How does a protein grip a patch of oily side chains bordered by negative charge? That is the problem posed by this site on a response regulator from Hyphomicrobiales, where leucines, phenylalanines and prolines lie among glutamates.

The target sequence, possibly one domain of the protein, is: MGSGITTVVDGDETVRALIIEDETLIAFLLEETLESMGYTELKVAATQAEAVRLAREFPPALVTTDVRLLAGCGIDAALAICAERPVPVVFVTGNATRVRRRILEPVIVEKPFSPEALAPAIERARASPGLRPAIASV

Our first parent sequence, a helical minibinder of 93 residues, is: MSAYERARRLIRAFKRAIRRALRRAERERDSRRARRVERRLRRALRDLERDGERDLRRIRNARNPREAERIYQRALRRIWRQYRDLDRFLRRQ

Predicted starting complex, target first:
């Protein structure tokens, strides 16, 4: 055992998703939608700290995150997660501008969204796992 | 994908999400709070079913694709607004 374990795991990690969302009903909608797409091992985090903790304990194959959380920021949570282990990230938010200000070429699904918007966003995120912070030059 | 099919999938997804919330509330059914939550969720589900059927009919009867798209987008925004209102109600309970 130990830190040298490869990505050859005993389960299918491609079925794991972490949902970072503090609005309970929105989290339920995301769970239903992701389950229909084959993500059968779902975790929901309502805070930035919880999200980072869960991602360490149960490494996800996909992260979806809102931006504003009651305790913390979803952008900061996703950055912290990806700094340890790059993963596909989809921002699900009503404020795409805040994401684009912080992240280069982010994958965004704007609220209000319909379920069919998630699949192509996830495919784009899977093609480029991880996050690149935008560099503020001003 | 057509506006009709997108609307059908939208309505289904929100109905399933509300049903998930109902299952959660039913696990606490012996409390006054849980009963209020359950009643509100059941009303939301009935409203979504009724209004969704109407939306689908209006989209099917649209004169052209642009009108169908407008009806769909209005339904999308309405359903989301109602869903967020429902979430706020639940948080106050």

Every structure and outcome here is computed, and none has been measured in the laboratory.

What is your best estimate: does R6->K/W80->F strengthen, weaken or preserve binding?

Prediction: Weakens it, by this estimate. On binder helix 3, W80 lies against the target's I26, L29 and K111 to F113, and hydrogen-bonds to that F113's backbone. Phenylalanine keeps most of the packing but lacks the ring NH for this bond. On helix 1, K6 still meets target E116, so the tryptophan seems the likelier loss.

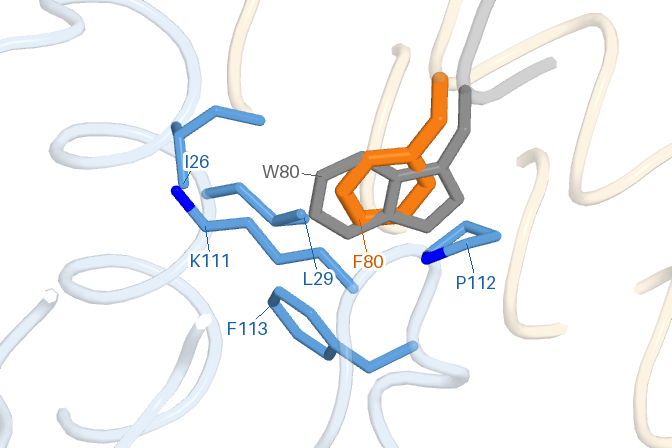
W80->F beside target I26, L29 and K111 to F113, with the old side chain gray, the new orange and the target blue. Here and below, any dashes link polar atoms that lie close in one sampled model; the description keeps to bonds found in a majority of the models.

Hypothetically, would R6->G/L10->F make this binder worse or better?

Prediction: Much worse. Glycine nearly loses touch with target E116, while F10, like the leucine, rests on target S114 and P115. Glycine may loosen the helix, or the ring may fit poorly.

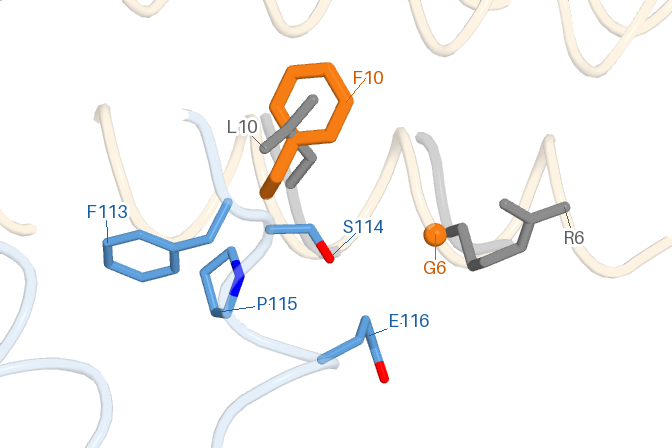
R6->G/L10->F near target F113 to E116.

Is L76->F/L86->Y harmful or helpful?

Prediction: Very harmful, apparently. On helix 3, F76 keeps target P112 and S114 and adds F113, but Y86 only grazes target L25, which the leucine covered. Helix 1 also loses contacts, suggesting that the added bulk disturbs the fit.

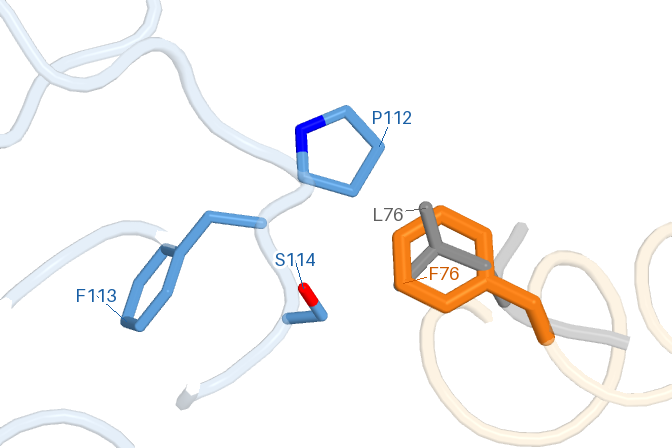
L76->F beside target P112, F113 and S114.

Would you expect A17->Q/A21->Q to strengthen, weaken or preserve binding?

Prediction: Weakens it greatly. Both helix 1 alanines sit against target F28, and A17 also meets target L29. With glutamines, these contacts vanish and the binder docks differently, probably because long polar side chains lack room here.

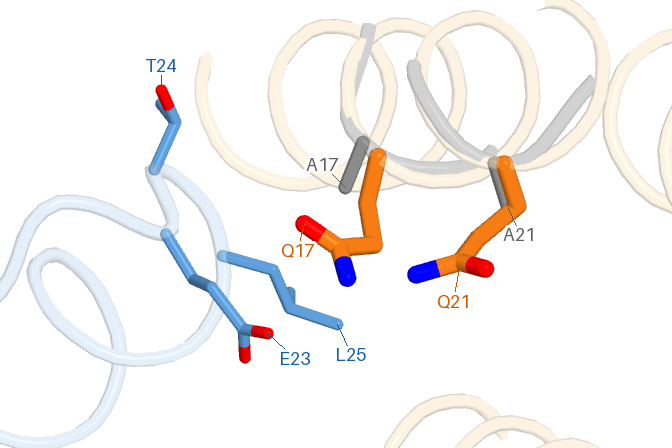
A17->Q/A21->Q near target E23, T24 and L25, with the parent overlaid on the variant.

Would the binder be worse or better with D87->E/R91->E?

Prediction: About the same, so the parent sequence stays. Near the end of helix 3, E87 preserves the aspartate's hydrogen bonds to the backbone of target T24 and L25. E91 replaces a salt bridge to target E23 with like charges side by side, which suggests that this bridge matters little.

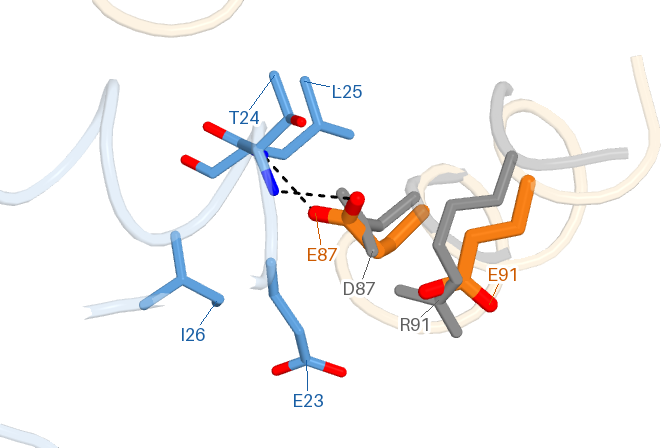
D87->E/R91->E beside target E23 to I26.

Does W80->L/D87->H harm or help?

Prediction: It harms badly, it seems. The binder shifts, leaving L80 on target L29 and P115, and H87 on target P112. Both positions lose their hydrogen bonds to the target backbone, which plausibly hold helix 3 in register.

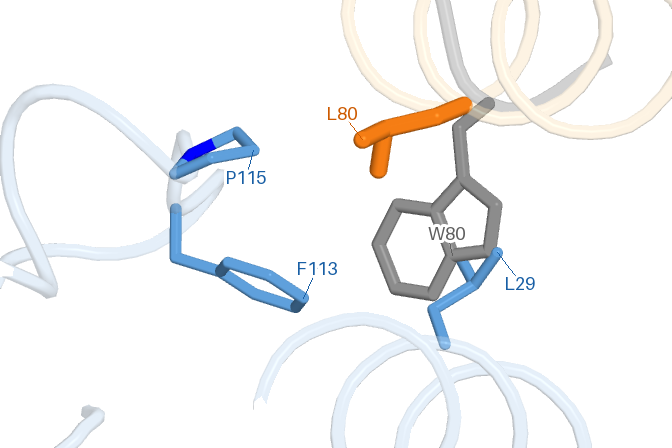
W80->L near target L29, F113 and P115, with the parent overlaid on the variant.

By your estimate, is binding strengthened, weakened or preserved by L86->F/D87->W?

Prediction: Greatly weakened. Both parent residues touch target L25. In the altered pose, F86 has no stable partner and W87 lies on target K111 and P112. Tryptophan cannot accept backbone hydrogen bonds as a carboxylate does, which may contribute.

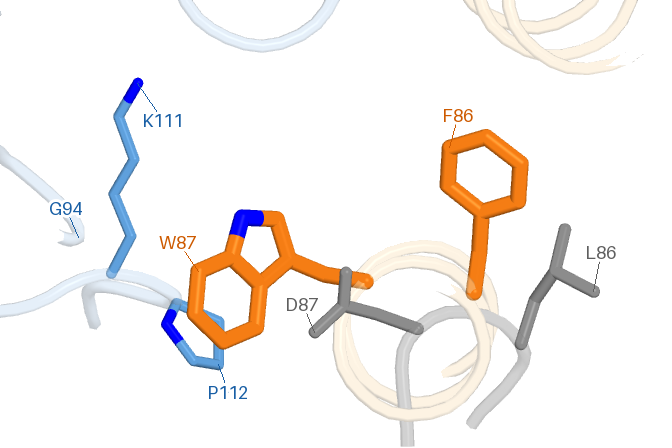
L86->F/D87->W near target G94, K111 and P112, with the parent overlaid on the variant.

Suppose we make R16->M/L76->I: worse or better?

Prediction: Far worse. On helix 1, M16 touches target E32 without the arginine's salt bridge, and binder R20 lets go of target E31. I76 keeps the leucine's contacts and adds target F113. Either the lost charge pairs or isoleucine's branched shape could be responsible.

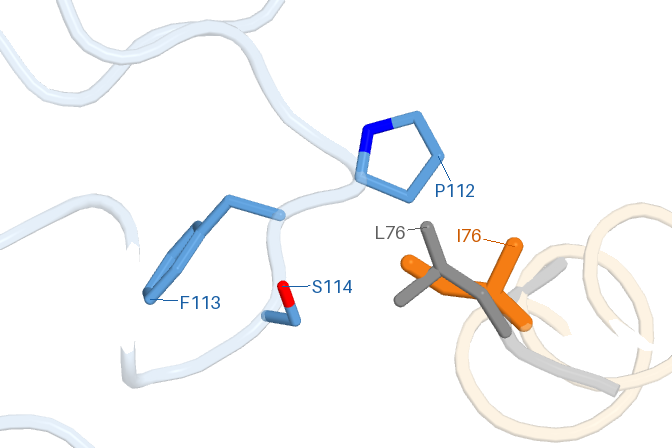
L76->I beside target P112, F113 and S114.

Is F14->K/L76->R harmful or helpful?

Prediction: Very harmful, apparently. In the parent sequence, F14 on helix 1 covers target L29, and L76 meets target P112 and S114. The variant cannot be placed reliably, perhaps because burying charges there is costly.

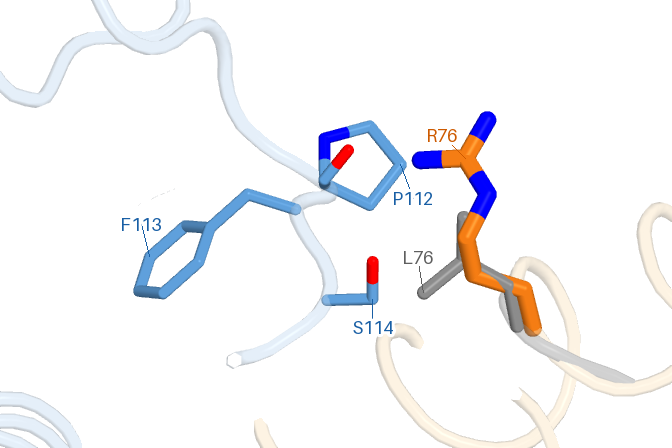
L76->R near target P112, F113 and S114, with the variant overlaid on the parent's pose.

What would you estimate for A21->D/L86->K: stronger, weaker or unchanged binding?

Prediction: Much weaker. The binder repositions, and these residues lose their respective partners, target F28 and L25. Charged side chains presumably make poor neighbors for those hydrophobic groups.

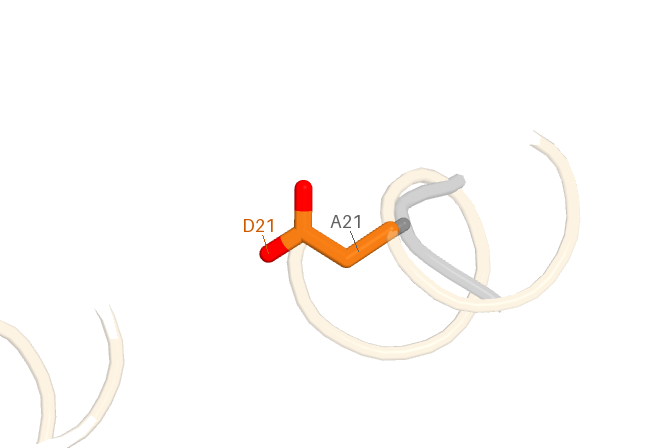
A21->D with the parent overlaid on the variant and no target residue near enough to draw.

Hypothetically, would L76->M/L86->A make the binder worse or better?

Prediction: Better, and this variant becomes the parent sequence. M76 trades target P112 for F113 while keeping S114. A86 withdraws from target L25, which now meets L41 of binder helix 2. Flexible methionine may follow the target's loop more closely, and alanine may make room for helix 2, but neither change is tested alone.

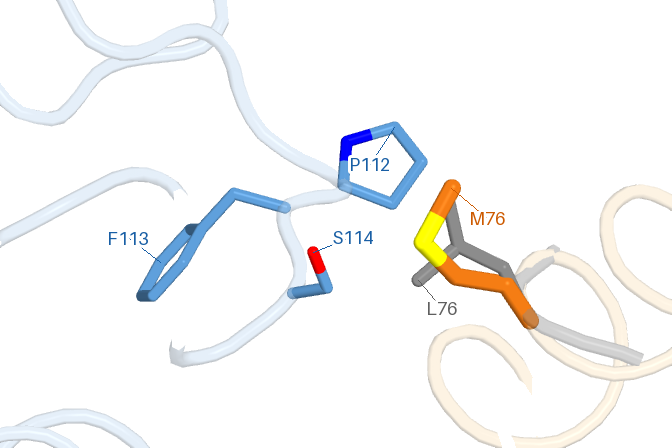
L76->M beside target P112, F113 and S114.

Does R9->F/R20->K hurt or help?

Prediction: It hurts considerably, it seems. On helix 1, R9 only brushes the target, whereas F9 rests on its T33, S36 and P115. However, R20 forms salt bridges to target E31, E32 and E35, and lysine retains only the first. Arginine's broad charged tip may suit this acidic cluster better.

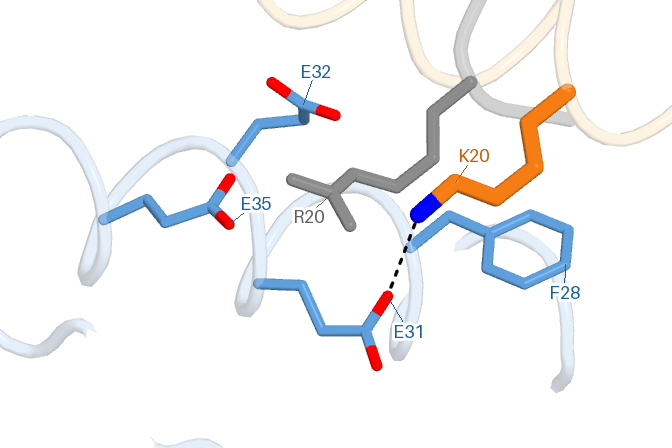
R20->K beside target F28, E31, E32 and E35.

Would you judge that R84->E/D87->S strengthens, weakens or preserves binding?

Prediction: Weakens it, by this estimate. On helix 3, E84 gives up the arginine's salt bridge to target E23 and most of its contact with target I26. S87 hydrogen-bonds to that E23 instead of the backbone of target T24 and L25. Either loss could matter.

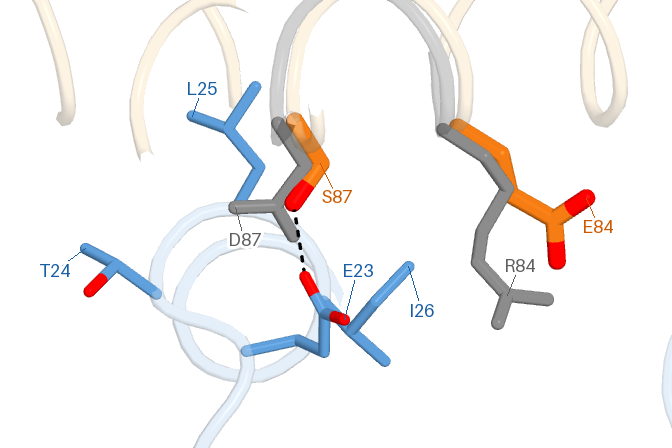
R84->E/D87->S beside target E23 to I26.

Would R16->G/Y72->F leave the binder worse or better?

Prediction: Better, and both changes join the parent sequence. G16 largely relinquishes target E32, while position 72 on helix 3 only skims target S114 and E116 with either ring. Binder R6 gains a salt bridge to target E116, and binder R20 loses one to target E31. These contacts do not clearly explain the gain.

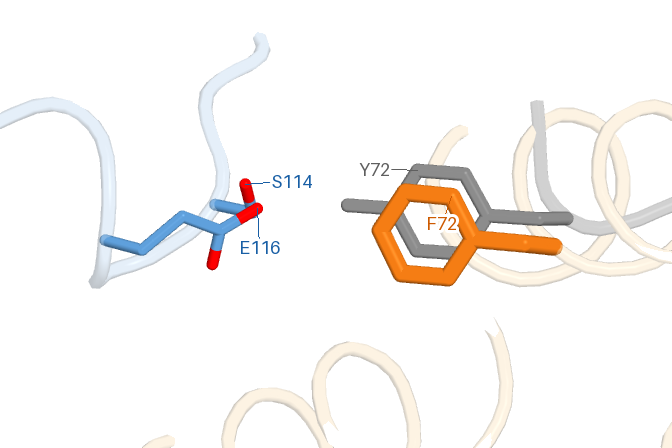
Y72->F near target S114 and E116.

Is F14->H/M76->N harmful or helpful?

Prediction: Very harmful, apparently. H14 still meets target L29, but the shorter, polar N76 scarcely reaches target F113 and S114. Binder W80 and Y83 also lose their hydrogen bonds to the target backbone, so hydrophobic packing may support those bonds.

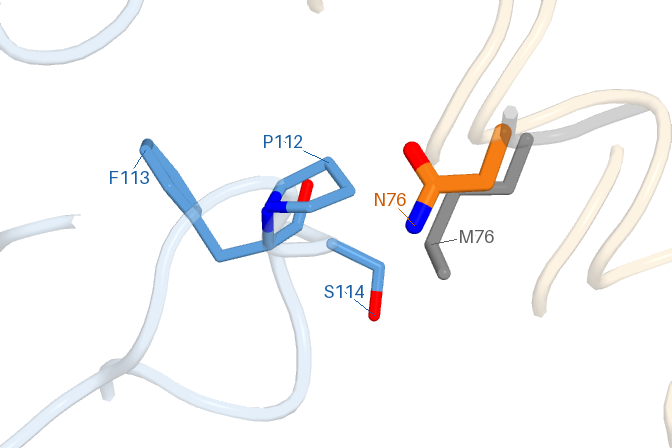
M76->N near target P112, F113 and S114.

On this parent sequence, do you estimate that R6->K/W80->F strengthens, weakens or preserves binding?

Prediction: Weakens it, this time greatly. K6 pairs with target E32 in place of E116. F80 gains target P115 but loses I26, K111, P112 and the bond to F113, again suggesting that the smaller ring is a poor substitute.

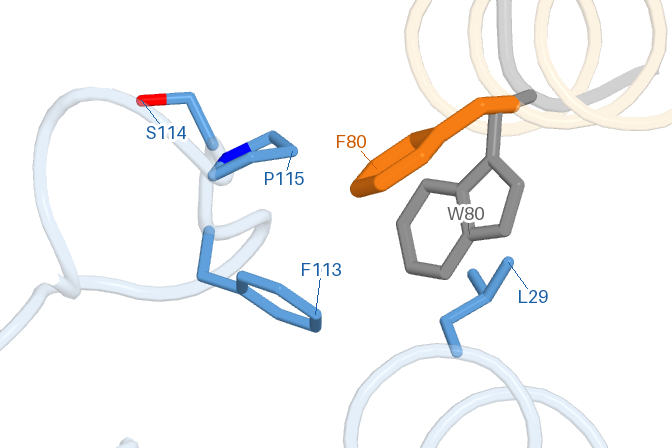
W80->F near target L29 and F113 to P115, with the parent overlaid on the variant.

Imagine L41->E/Y83->F: is the binder worse or better?

Prediction: Much worse. The pose changes and E41 leaves target L25. On helix 3, F83 still touches target L25 and I26, but loses L29 and the tyrosine's hydrogen bond to the L25 backbone. Both the new charge and the missing hydroxyl are plausible causes.

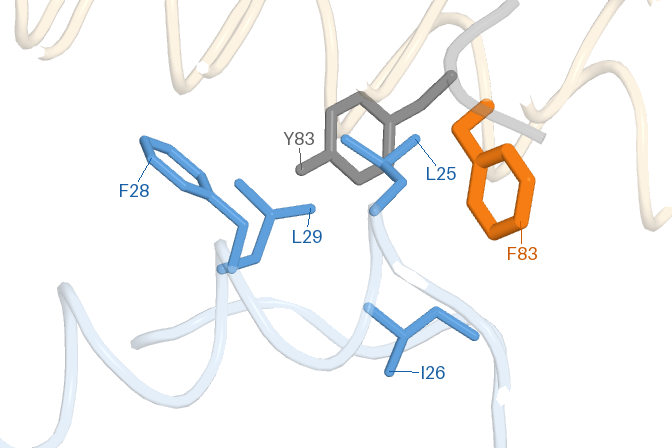
Y83->F beside target L25, I26, F28 and L29.

Would M76->F/L90->K do harm or good?

Prediction: Serious harm, it seems. M76 lies on target F113 and S114, and L90, late in helix 3, on target L25. No dependable arrangement emerges for the variant, so we can only suspect a rigid ring at the loop or a charge beside leucine.

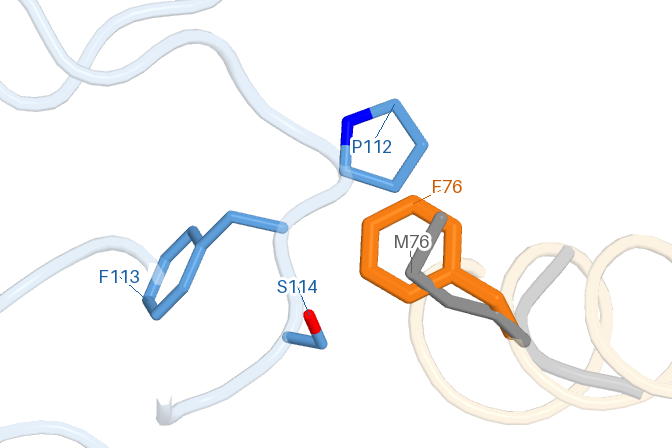
M76->F near target P112, F113 and S114, with the variant overlaid on the parent's pose.

What is your estimate for R9->F/W80->F: is binding strengthened, weakened or preserved?

Prediction: Greatly weakened. F9 settles against target P115 and E116, but F80 loses target L29, K111 and the backbone bond to F113. Both changes also appear in other unfavorable variants, so the blame cannot be divided.

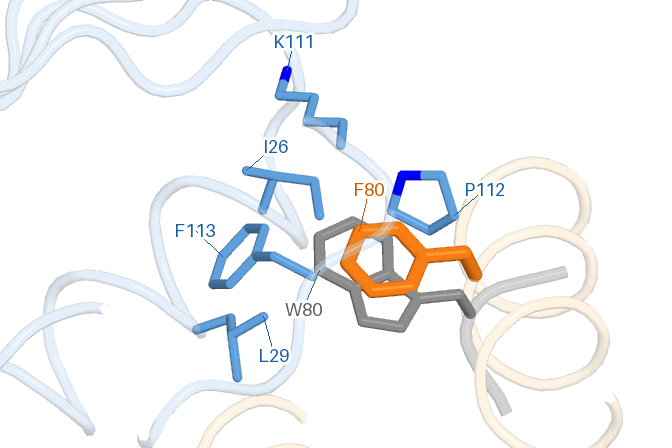
W80->F beside target I26, L29 and K111 to F113.

The best design carries R16->G/Y72->F/L76->M/L86->A and is predicted to be far better than the start, with a confidently modelled interface: MSAYERARRLIRAFKGAIRRALRRAERERDSRRARRVERRLRRALRDLERDGERDLRRIRNARNPREAERIFQRAMRRIWRQYRDADRFLRRQ

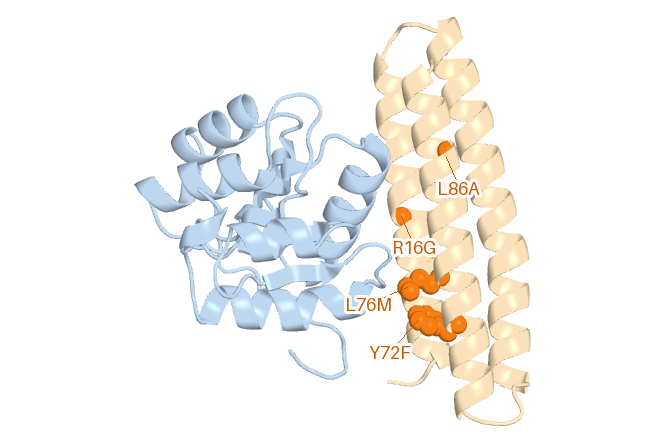
The final complex, with the target pale blue, the binder pale orange and the changed side chains as orange spheres.

So what does this target want? Because the changes come in pairs, the lessons for single positions are inferences. The predictions favor hydrophobic packing pinned by hydrogen bonds to the target backbone, supplied by binder W80, Y83 and either aspartate or glutamate at 87. Around these they favor nonpolar side chains: binder F14 on target L29, small alanines at 17 and 21 against target F28, leucines at 41 and 90 on target L25, and methionine at 76 together with alanine at 86. At the acidic rim they favor keeping binder arginines 6, 20 and 84, while those at 16 and 91 appear dispensable in some combinations. They disfavor charges on the hydrophobic patch, aromatic bulk at binder positions 76 and 86, and side chains that surrender the backbone hydrogen bonds.